# Exploring a minibinder's interface with a bacterial acyltransferase

The target, an acyltransferase from Pseudomonadota (possibly a single domain of it): MGVDLDWASRVSPQAQIAGVRSIGAALIGRQVSIGAGTYLGSGIIQCARIGKYCSIGPSVILGPTEHRLDHWTTSPYEARDAGEEIGSTDKPAVPSVIGDGVWIGARAVILQGVQIGDRAVIAAGAVVNRDVPANETWGGVPARFIKRNRIAKCKS

The starting design, a 92-residue minibinder: MSAKIKVYEDDKGKPLSEEDKEKIVEVLERILGKKEAYMDVHIQNVSKDRWDIVAVEERPEENANIIAVLKVRREDGKLRPESLSIIYIPLN

Folding the sequences together gives this model.
């Protein structure tokens, strides 16, 4: 399936992707905007605002939906057996906000509400649940600071 | 809790009690439904009364990992879940 990228993609008509350099096999939700010049390898982009000239690797997950847990039970199956669904309503979406010139490695996950500063680098496989300052490299699960990037032309 | 489950907690911020950590692990095991899997559980205090729990469960038979992100809040002295995300990560 990965070799047939164009027909494997599903892009919401509400998504704003004008000027994007390329999109591999991806599911792109209605609450997504992607800036000009950005390359997206593949993945699931549910709720995100992505800047210009980003390099986004394959198999990423950006802005994944969060489910509410209104009734904490010690058993998710107990709630389901009682006729409830885990997270019966989703939380209101809060987009992941990714700046310009960001590099996101393969299989990275950026949670909703997280802000990634310009020219940040997210290492492959990272799970980012905190804001990442501009011009820094973060990685790991959960993601942590690794280093300040060498080419730091930051507006701040 | 098996020896296959490792719990990590940030050394900054407000720690959770061992009882709370055990409850979190128990909930994650029930949600993921797989008691024999290796699972790393990372606990991060993100504000005065909130913690993010990021768990990685290995699924070698599927060549994949499952990531669970459980967000919890302390209300009236009790730890209550707010939200959950389950993310399937193929490793190819």
């Amino acid at each position: 399936m990965g070799v047939d990228l164009d027909w494997a993609s599903r892009v919401s008509p509400q998504a704003q992707i004008a000027g994007v350099r390329s999109i591999g096999a991806a599911l792109i939700g209605r609450q997504v905007s992607i800036g000009a010049g950005t390359y997206l390898g593949s993945g699931i982009i549910q709720c995100a605002r992505i800047g210009k000239y980003c390099s986004i690797g394959p198999s990423v997950i950006l802005g994944p939906t969060e489910h509410r847990l209104d009734h904490w039970t010690t058993s998710p199956y107990e709630a389901r057996d009682a006729g409830e669904e885990i997270g019966s309503t989703d939380k209101p979406a809060v987009p992941s906000v990714i700046g310009d010139g960001v590099w996101i490695g393969a299989r990275a996950v950026i949670l909703q509400g997280v802000q990634i500063g310009d020219r940040a680098v997210i290492a492959a496989g990272a799970v980012v649940n905190r804001d990442v300052p501009a011009n820094e490299t973060w990685g790991g699960v959960p993601a942590r600071f690794i280093k300040r990037n060498r080419i730091a032309k930051c507006k701040s | 809790m098996s020896a296959k489950i490792k719990v990590y907690e940030d050394d900054k911020g407000k720690p959770l009690s061992e009882e709370d950590k055990e409850k979190i692990v128990e909930v994650l095991e029930r949600i993921l439904g797989k008691k024999e899997a290796y699972m790393d559980v990372h606990i991060q205090n993100v504000s005065k009364d909130r913690w993010d729990i990021v768990a990685v469960e290995e699924r070698p038979e599927e060549n994949a990992n499952i990531i669970a992100v459980l967000k919890v809040r302390r209300e009236d002295g009790k730890l209550r879940p707010e939200s959950l995300s389950i993310i399937y990560i193929p490793l190819n």

The site combined a target loop running from P64 through W72 with the hydrophobic side chains of I61, V109, L111, V127, V141 and P142. Polar partners included E66, N129, R130 and R144. The binder's fifth strand lay along that loop, making backbone hydrogen bonds with target H67 and L69. Its second, third and fourth strands covered much of the remaining site, and its first helix met target W72.

All structures and binding effects described here were computed, and none is an experimental finding.

## Step 1: R80K

Checked in silico, R80K looked like a wash. Binder R80, in the fifth strand, had only grazed target D70 and W72. Lysine kept the positive charge and made no lasting contact, so there was probably little to lose. The starting design remained the running best.

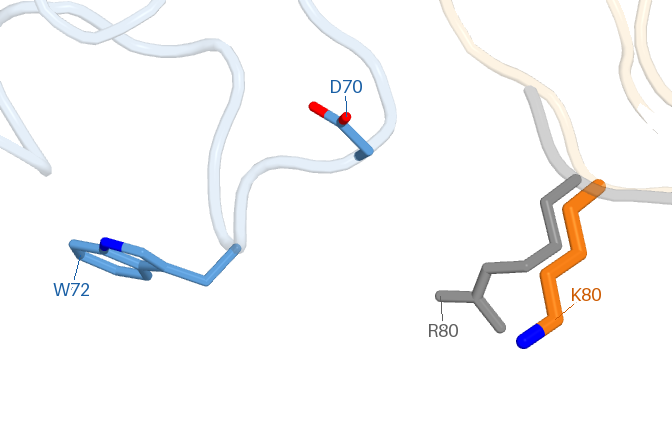
R80K beside target D70 and W72, with the old side chain in gray, the new one in orange and target residues in blue. Dashes in these pictures mark polar contacts in a single prediction; the text follows the consensus of the predictions, so the two can differ.

## Step 2: V69Y/L84V

According to the prediction, V69Y/L84V bound the target worse than the running best. Binder V69, in the fourth strand, had rested against target L111, while binder L84, in the fifth, touched target L69 and paired its backbone with target H67. The variant could not be placed reliably and was dropped. Tyrosine may have crowded one contact, or the shorter valine loosened the other.

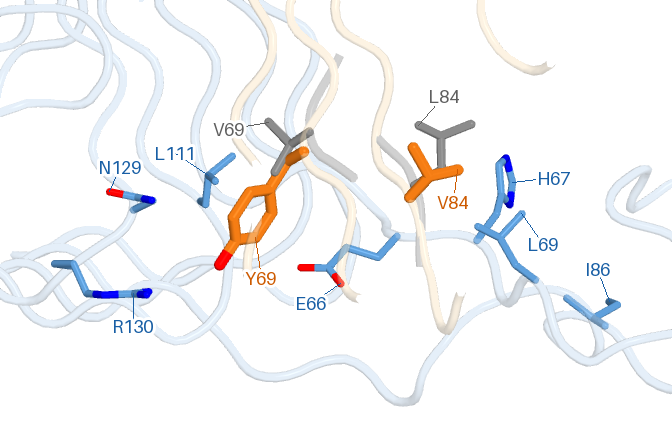
V69Y/L84V with target E66, H67, L69, I86, L111, N129 and R130.

## Step 3: L79F

In the modelled complex, L79F was an affinity-neutral replacement. Binder L79, in the fifth strand, had brushed target W72, and the larger phenylalanine found no steady partner. The hydrogen bond from binder D52 to target N129 also disappeared, at no evident cost. Leucine stayed.

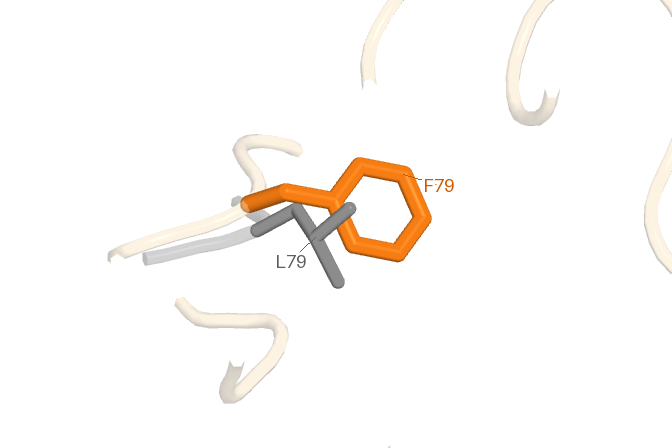
L79F, with no target residue near enough to draw.

## Step 4: R80I

Engineered into the running best, R80I preserved predicted binding. Isoleucine gave up both the charge and the glancing contacts with target D70 and W72, suggesting that this side chain contributed little. It was not kept.

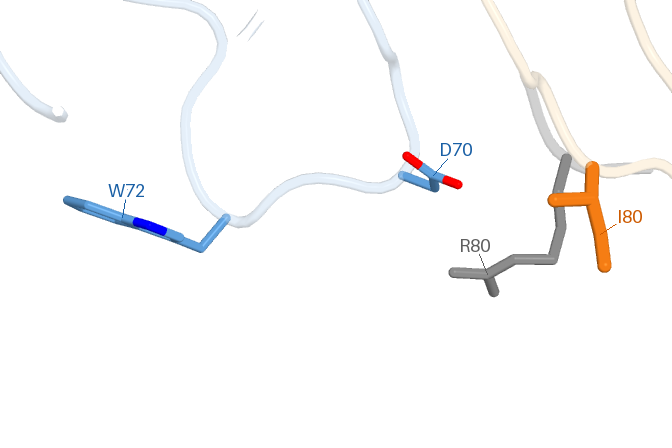
R80I with target D70 and W72.

## Step 5: D10W/S83V

With D10W/S83V on the binder, computed binding went down against the running best. Binder D10, in a loop, had formed salt bridges with target R130 and R144. Binder S83, in the fifth strand, had hydrogen-bonded to target E66 and leaned on target K91. Tryptophan lacks the charge and valine the hydroxyl, but the variant had no dependable pose to show which mattered. Both were discarded.

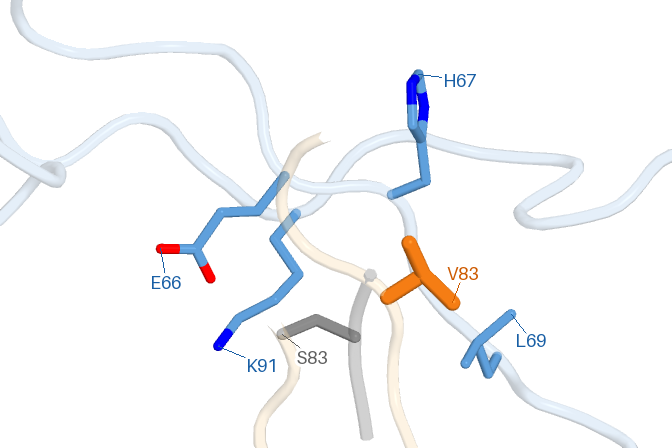
S83V laid onto the earlier design's pose, with target E66, H67, L69 and K91.

## Step 6: I67W/K71R

Tested computationally, I67W/K71R looked like a downgrade. In the binder's fourth strand, I67 had packed against target V127 and K71 had formed a salt bridge with target E66. Tryptophan may have been too bulky, or arginine may have presented its charge in a less suitable geometry. The variant's placement was too uncertain to tell, and neither replacement was kept.

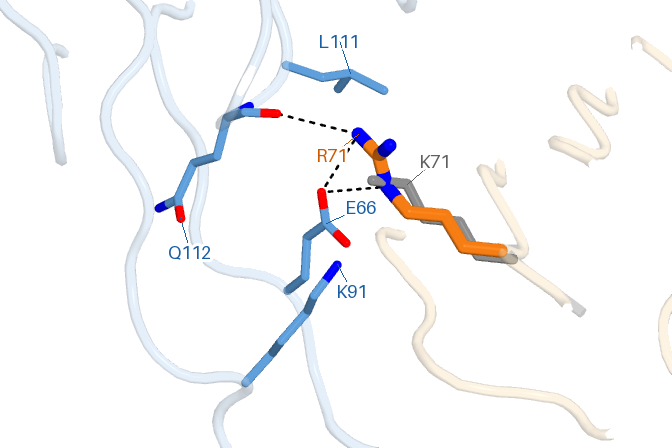
K71R with target E66, K91, L111 and Q112.

## Step 7: Q44M/L84N

The prediction had Q44M/L84N binding worse than the running best. Binder Q44, in the second strand, had hydrogen-bonded to target N129 and touched target P142. Methionine lacks that amide, while asparagine put a polar group where binder L84 had met the hydrophobic target L69. Either could have hurt, but no trustworthy pose emerged, and the pair was dropped.

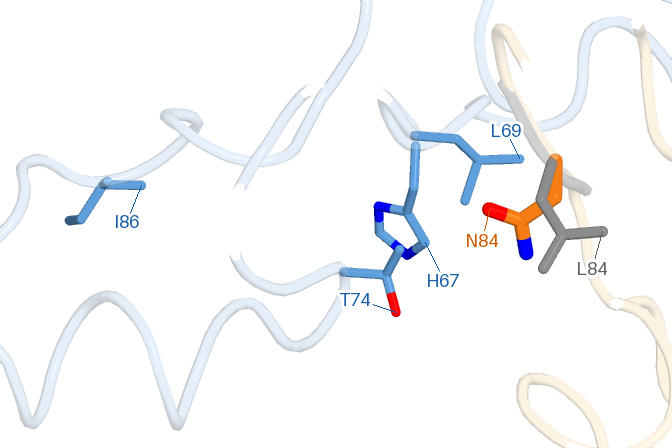
L84N with target H67, L69, T74 and I86.

## Step 8: R80K/E82D

For the binder in complex with the target, R80K/E82D was predicted to be affinity-neutral. Binder K80 again had no steady partner. In the same strand, D82 kept glutamate's backbone hydrogen bond with target L69, which needs no particular side chain, and added a salt bridge with target K91. Such bridges compete with water, perhaps explaining the lack of gain. The running best was unchanged.

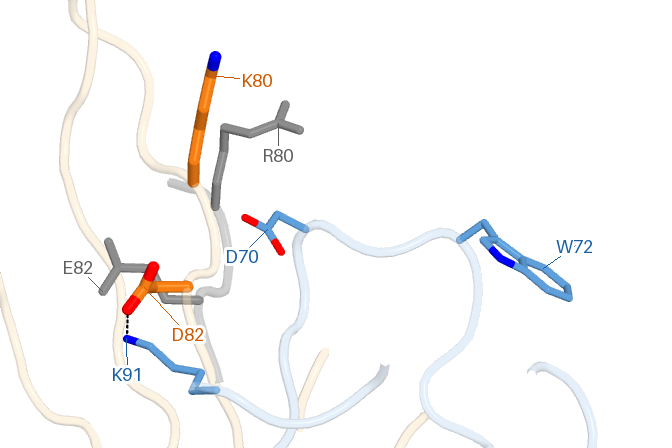
R80K/E82D with target D70, W72 and K91.

## Step 9: D52L

Built into the running best, D52L loosened predicted binding. Binder D52, in the third strand, had hydrogen-bonded to target N129, and the leucine variant gave no reliable pose. That bond had vanished harmlessly in step 3, so its loss alone is a poor explanation. A greasy side chain may have suited this polar spot badly or disturbed the binder itself. Aspartate stayed.

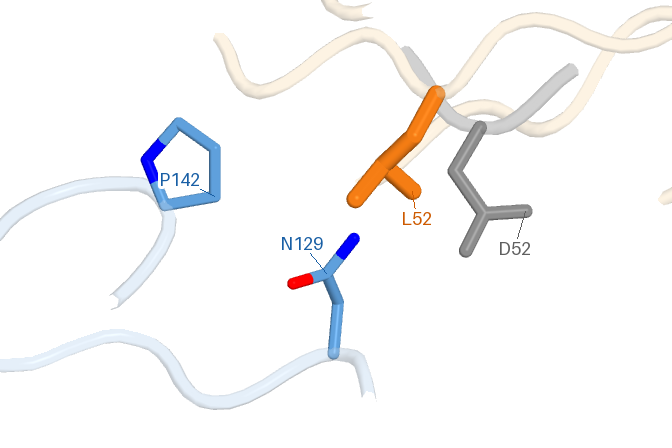
D52L with target N129 and P142.

## Step 10: S85T

S85T on the binder sent predicted binding far above the running best. In the fifth strand, serine had hydrogen-bonded to the backbone of target T65, whereas threonine packed against target P64. Its extra methyl group plausibly suited the proline ring, and its branched shape generally favors strands.

Binder S83 also gained packing against target E66, while the links from binder D10 to target R130 and from binder D52 to target N129 were lost. The S85T variant became the running best.

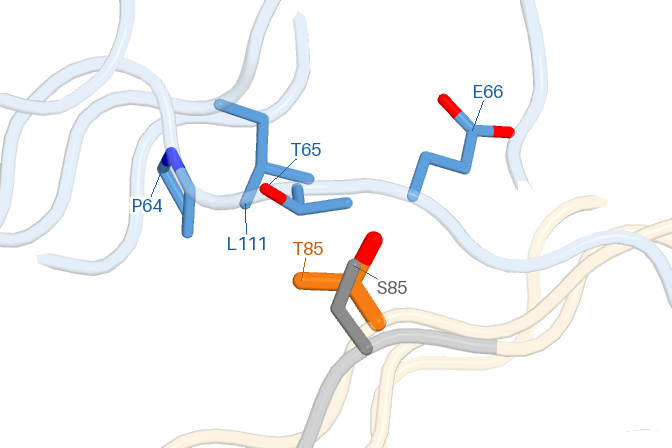
S85T with target P64, T65, E66 and L111.

## Step 11: Q44H/P90A

Checked in silico, Q44H/P90A looked like a large downgrade. Histidine kept binder Q44's hydrogen bond to target N129 and its packing against target R130 and P142, and added a hydrogen bond to R130. In the binder's fifth strand, A90 skimmed target R107 just as proline had. Binder S83 stopped packing against target E66, but the contacts hardly explain so large a drop. The pair was rejected.

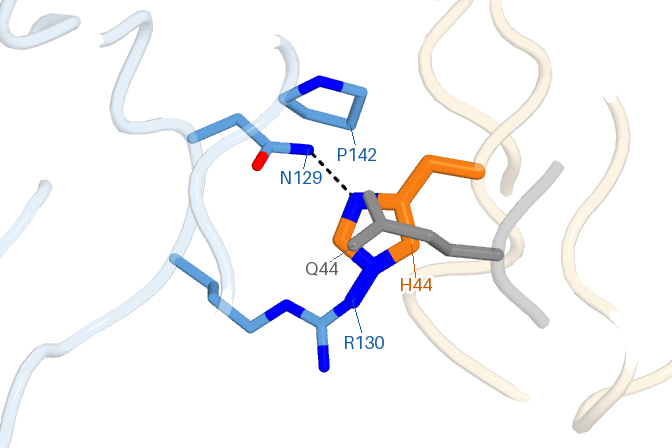
Q44H with target N129, R130 and P142.

## Step 12: K23R

According to the prediction, K23R bound much like the running best. Neither lysine nor arginine at this position in the binder's first helix held a steady contact with the target, and the charge was unchanged. The running best stayed as it was.

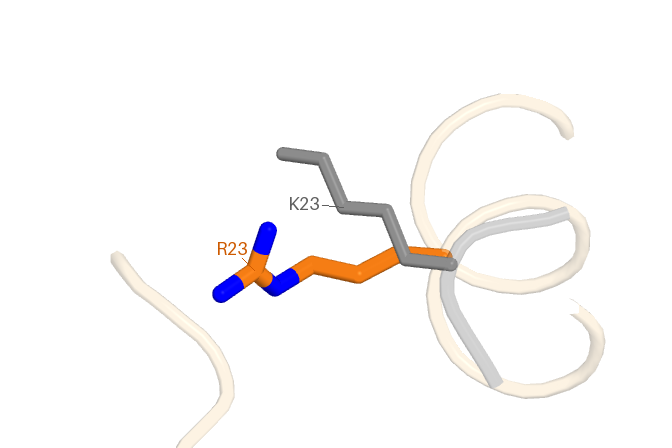
K23R, with no target residue close enough to show.

## Step 13: E82D

In the computed complex, E82D was affinity-neutral. Binder D82 kept the backbone bond with target L69, added one with target D70 and formed a salt bridge with target K91. Elsewhere, binder D10 and R73 gained salt bridges with target R130 and D70 respectively, and binder P90 gained a backbone hydrogen bond to target R107. However, D82 sat near the like charge of target D70, which may have offset the gains. It was not adopted.

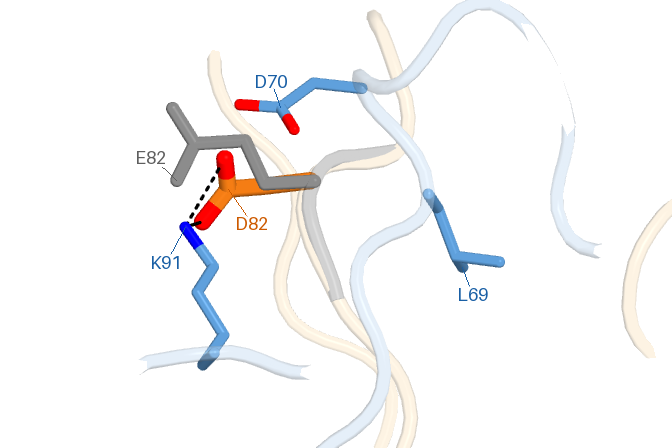
E82D with target L69, D70 and K91.

## Step 14: N45Y/S83G

Introduced into the running best, N45Y/S83G preserved modelled binding. Binder N45, in the second strand, had only brushed target R130, while Y45 made a backbone hydrogen bond to it. Glycine gave up binder S83's hydrogen bond to target E66 and its packing against E66 and K91, leaving faint contacts. Binder D10 also lost its bridge to target R144. Gains and losses may have cancelled, or each may have been small. Neither replacement was kept.

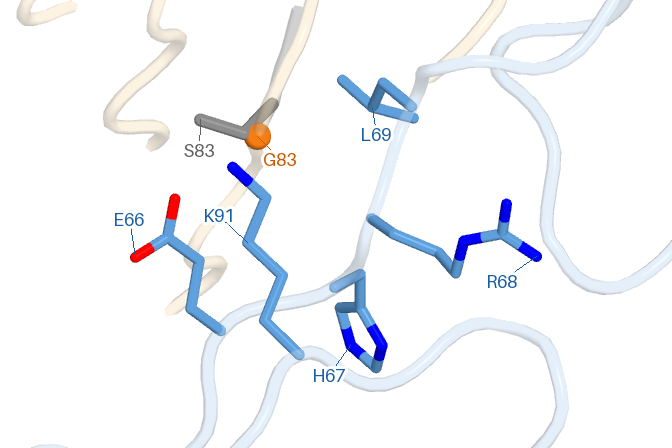
S83G with target E66, H67, R68, L69 and K91.

## Step 15: V54I/R80K

With V54I/R80K on the binder, predicted binding rose above the running best. Binder V54, in the third strand, had touched target P142, and the longer isoleucine also reached target V127 and N129. Binder K80 grazed target W72, where arginine had lacked a steady contact.

Binder K23 and V27 gained packing against target W72, and binder H42 against target V141, while binder I67 lost target V127. Better filling by isoleucine seems the likelier cause, since R80K had been neutral earlier, but V54I was never tried alone. Both were carried forward.

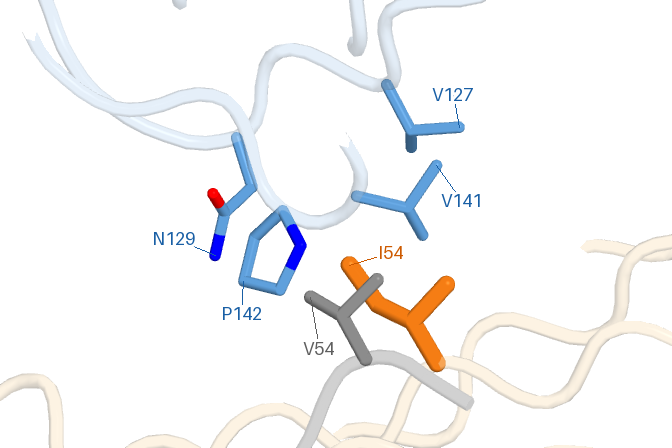
V54I with target V127, N129, V141 and P142.

## Step 16: K23R/I87V

Assessed in silico, K23R/I87V looked like an upgrade. Binder R23 lay against target W72, as lysine had. In the fifth strand, the smaller V87 kept isoleucine's contacts with target I61 and P64, and binder I67 regained target V127. Arginine's flat charged group can suit an aromatic ring, and valine may have let the strands settle closer. K23R had been neutral when it did not reach W72, so the credit cannot be assigned. Both were kept.

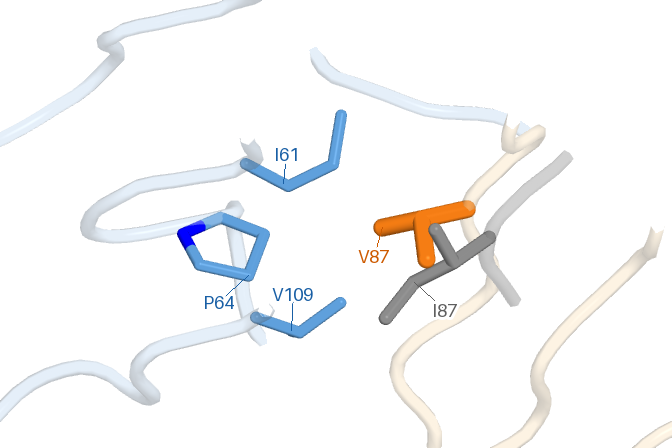
I87V with target I61, P64 and V109.

## The final design

The overall best carried K23R/V54I/R80K/S85T/I87V. It was predicted to bind far better than the start, with a confidently modelled interface.

Its sequence: MSAKIKVYEDDKGKPLSEEDKERIVEVLERILGKKEAYMDVHIQNVSKDRWDIIAVEERPEENANIIAVLKVRREDGKLKPESLTIVYIPLN

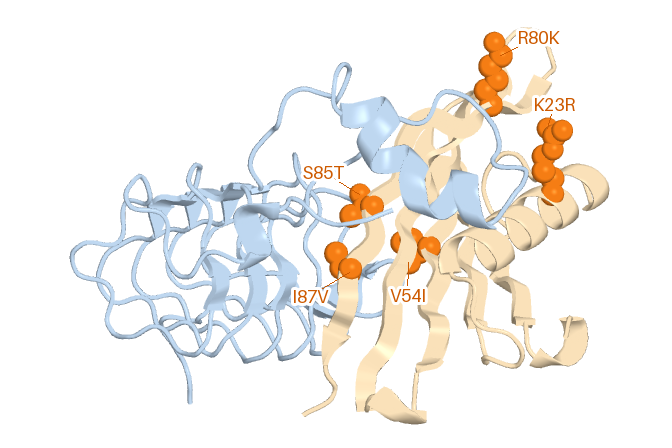
The final complex, with the target in pale blue, the binder in pale orange and side chains that differ from the start as orange spheres.

## What this target wants from a binder

The predictions favored a strand paired with the target's loop, with the backbones of binder positions 82 and 84 bonded to target L69 and H67. The clearest gain came from threonine at binder position 85, against target P64. Moderately sized hydrophobic side chains accompanied it: binder L84 on target L69, V87 on target I61 and P64, V69 on target L111, I67 on target V127, and I54 across target V127, V141 and P142.

The favored design also surrounded target W72 with binder R23, I24, V27, V72, L79 and P81. It kept polar partners for polar residues, with binder Q44 and D52 at target N129 and binder K71 and S83 at target E66.

The predictions argued against leucine at binder position 52. More tentatively, because these came in pairs, they disfavored large aromatics at binder positions 10, 67 and 69, smaller or polar residues at 84, and methionine or histidine at 44. Changes confined to binder positions 79, 80 and 82 brought no predicted benefit, even when they added salt bridges.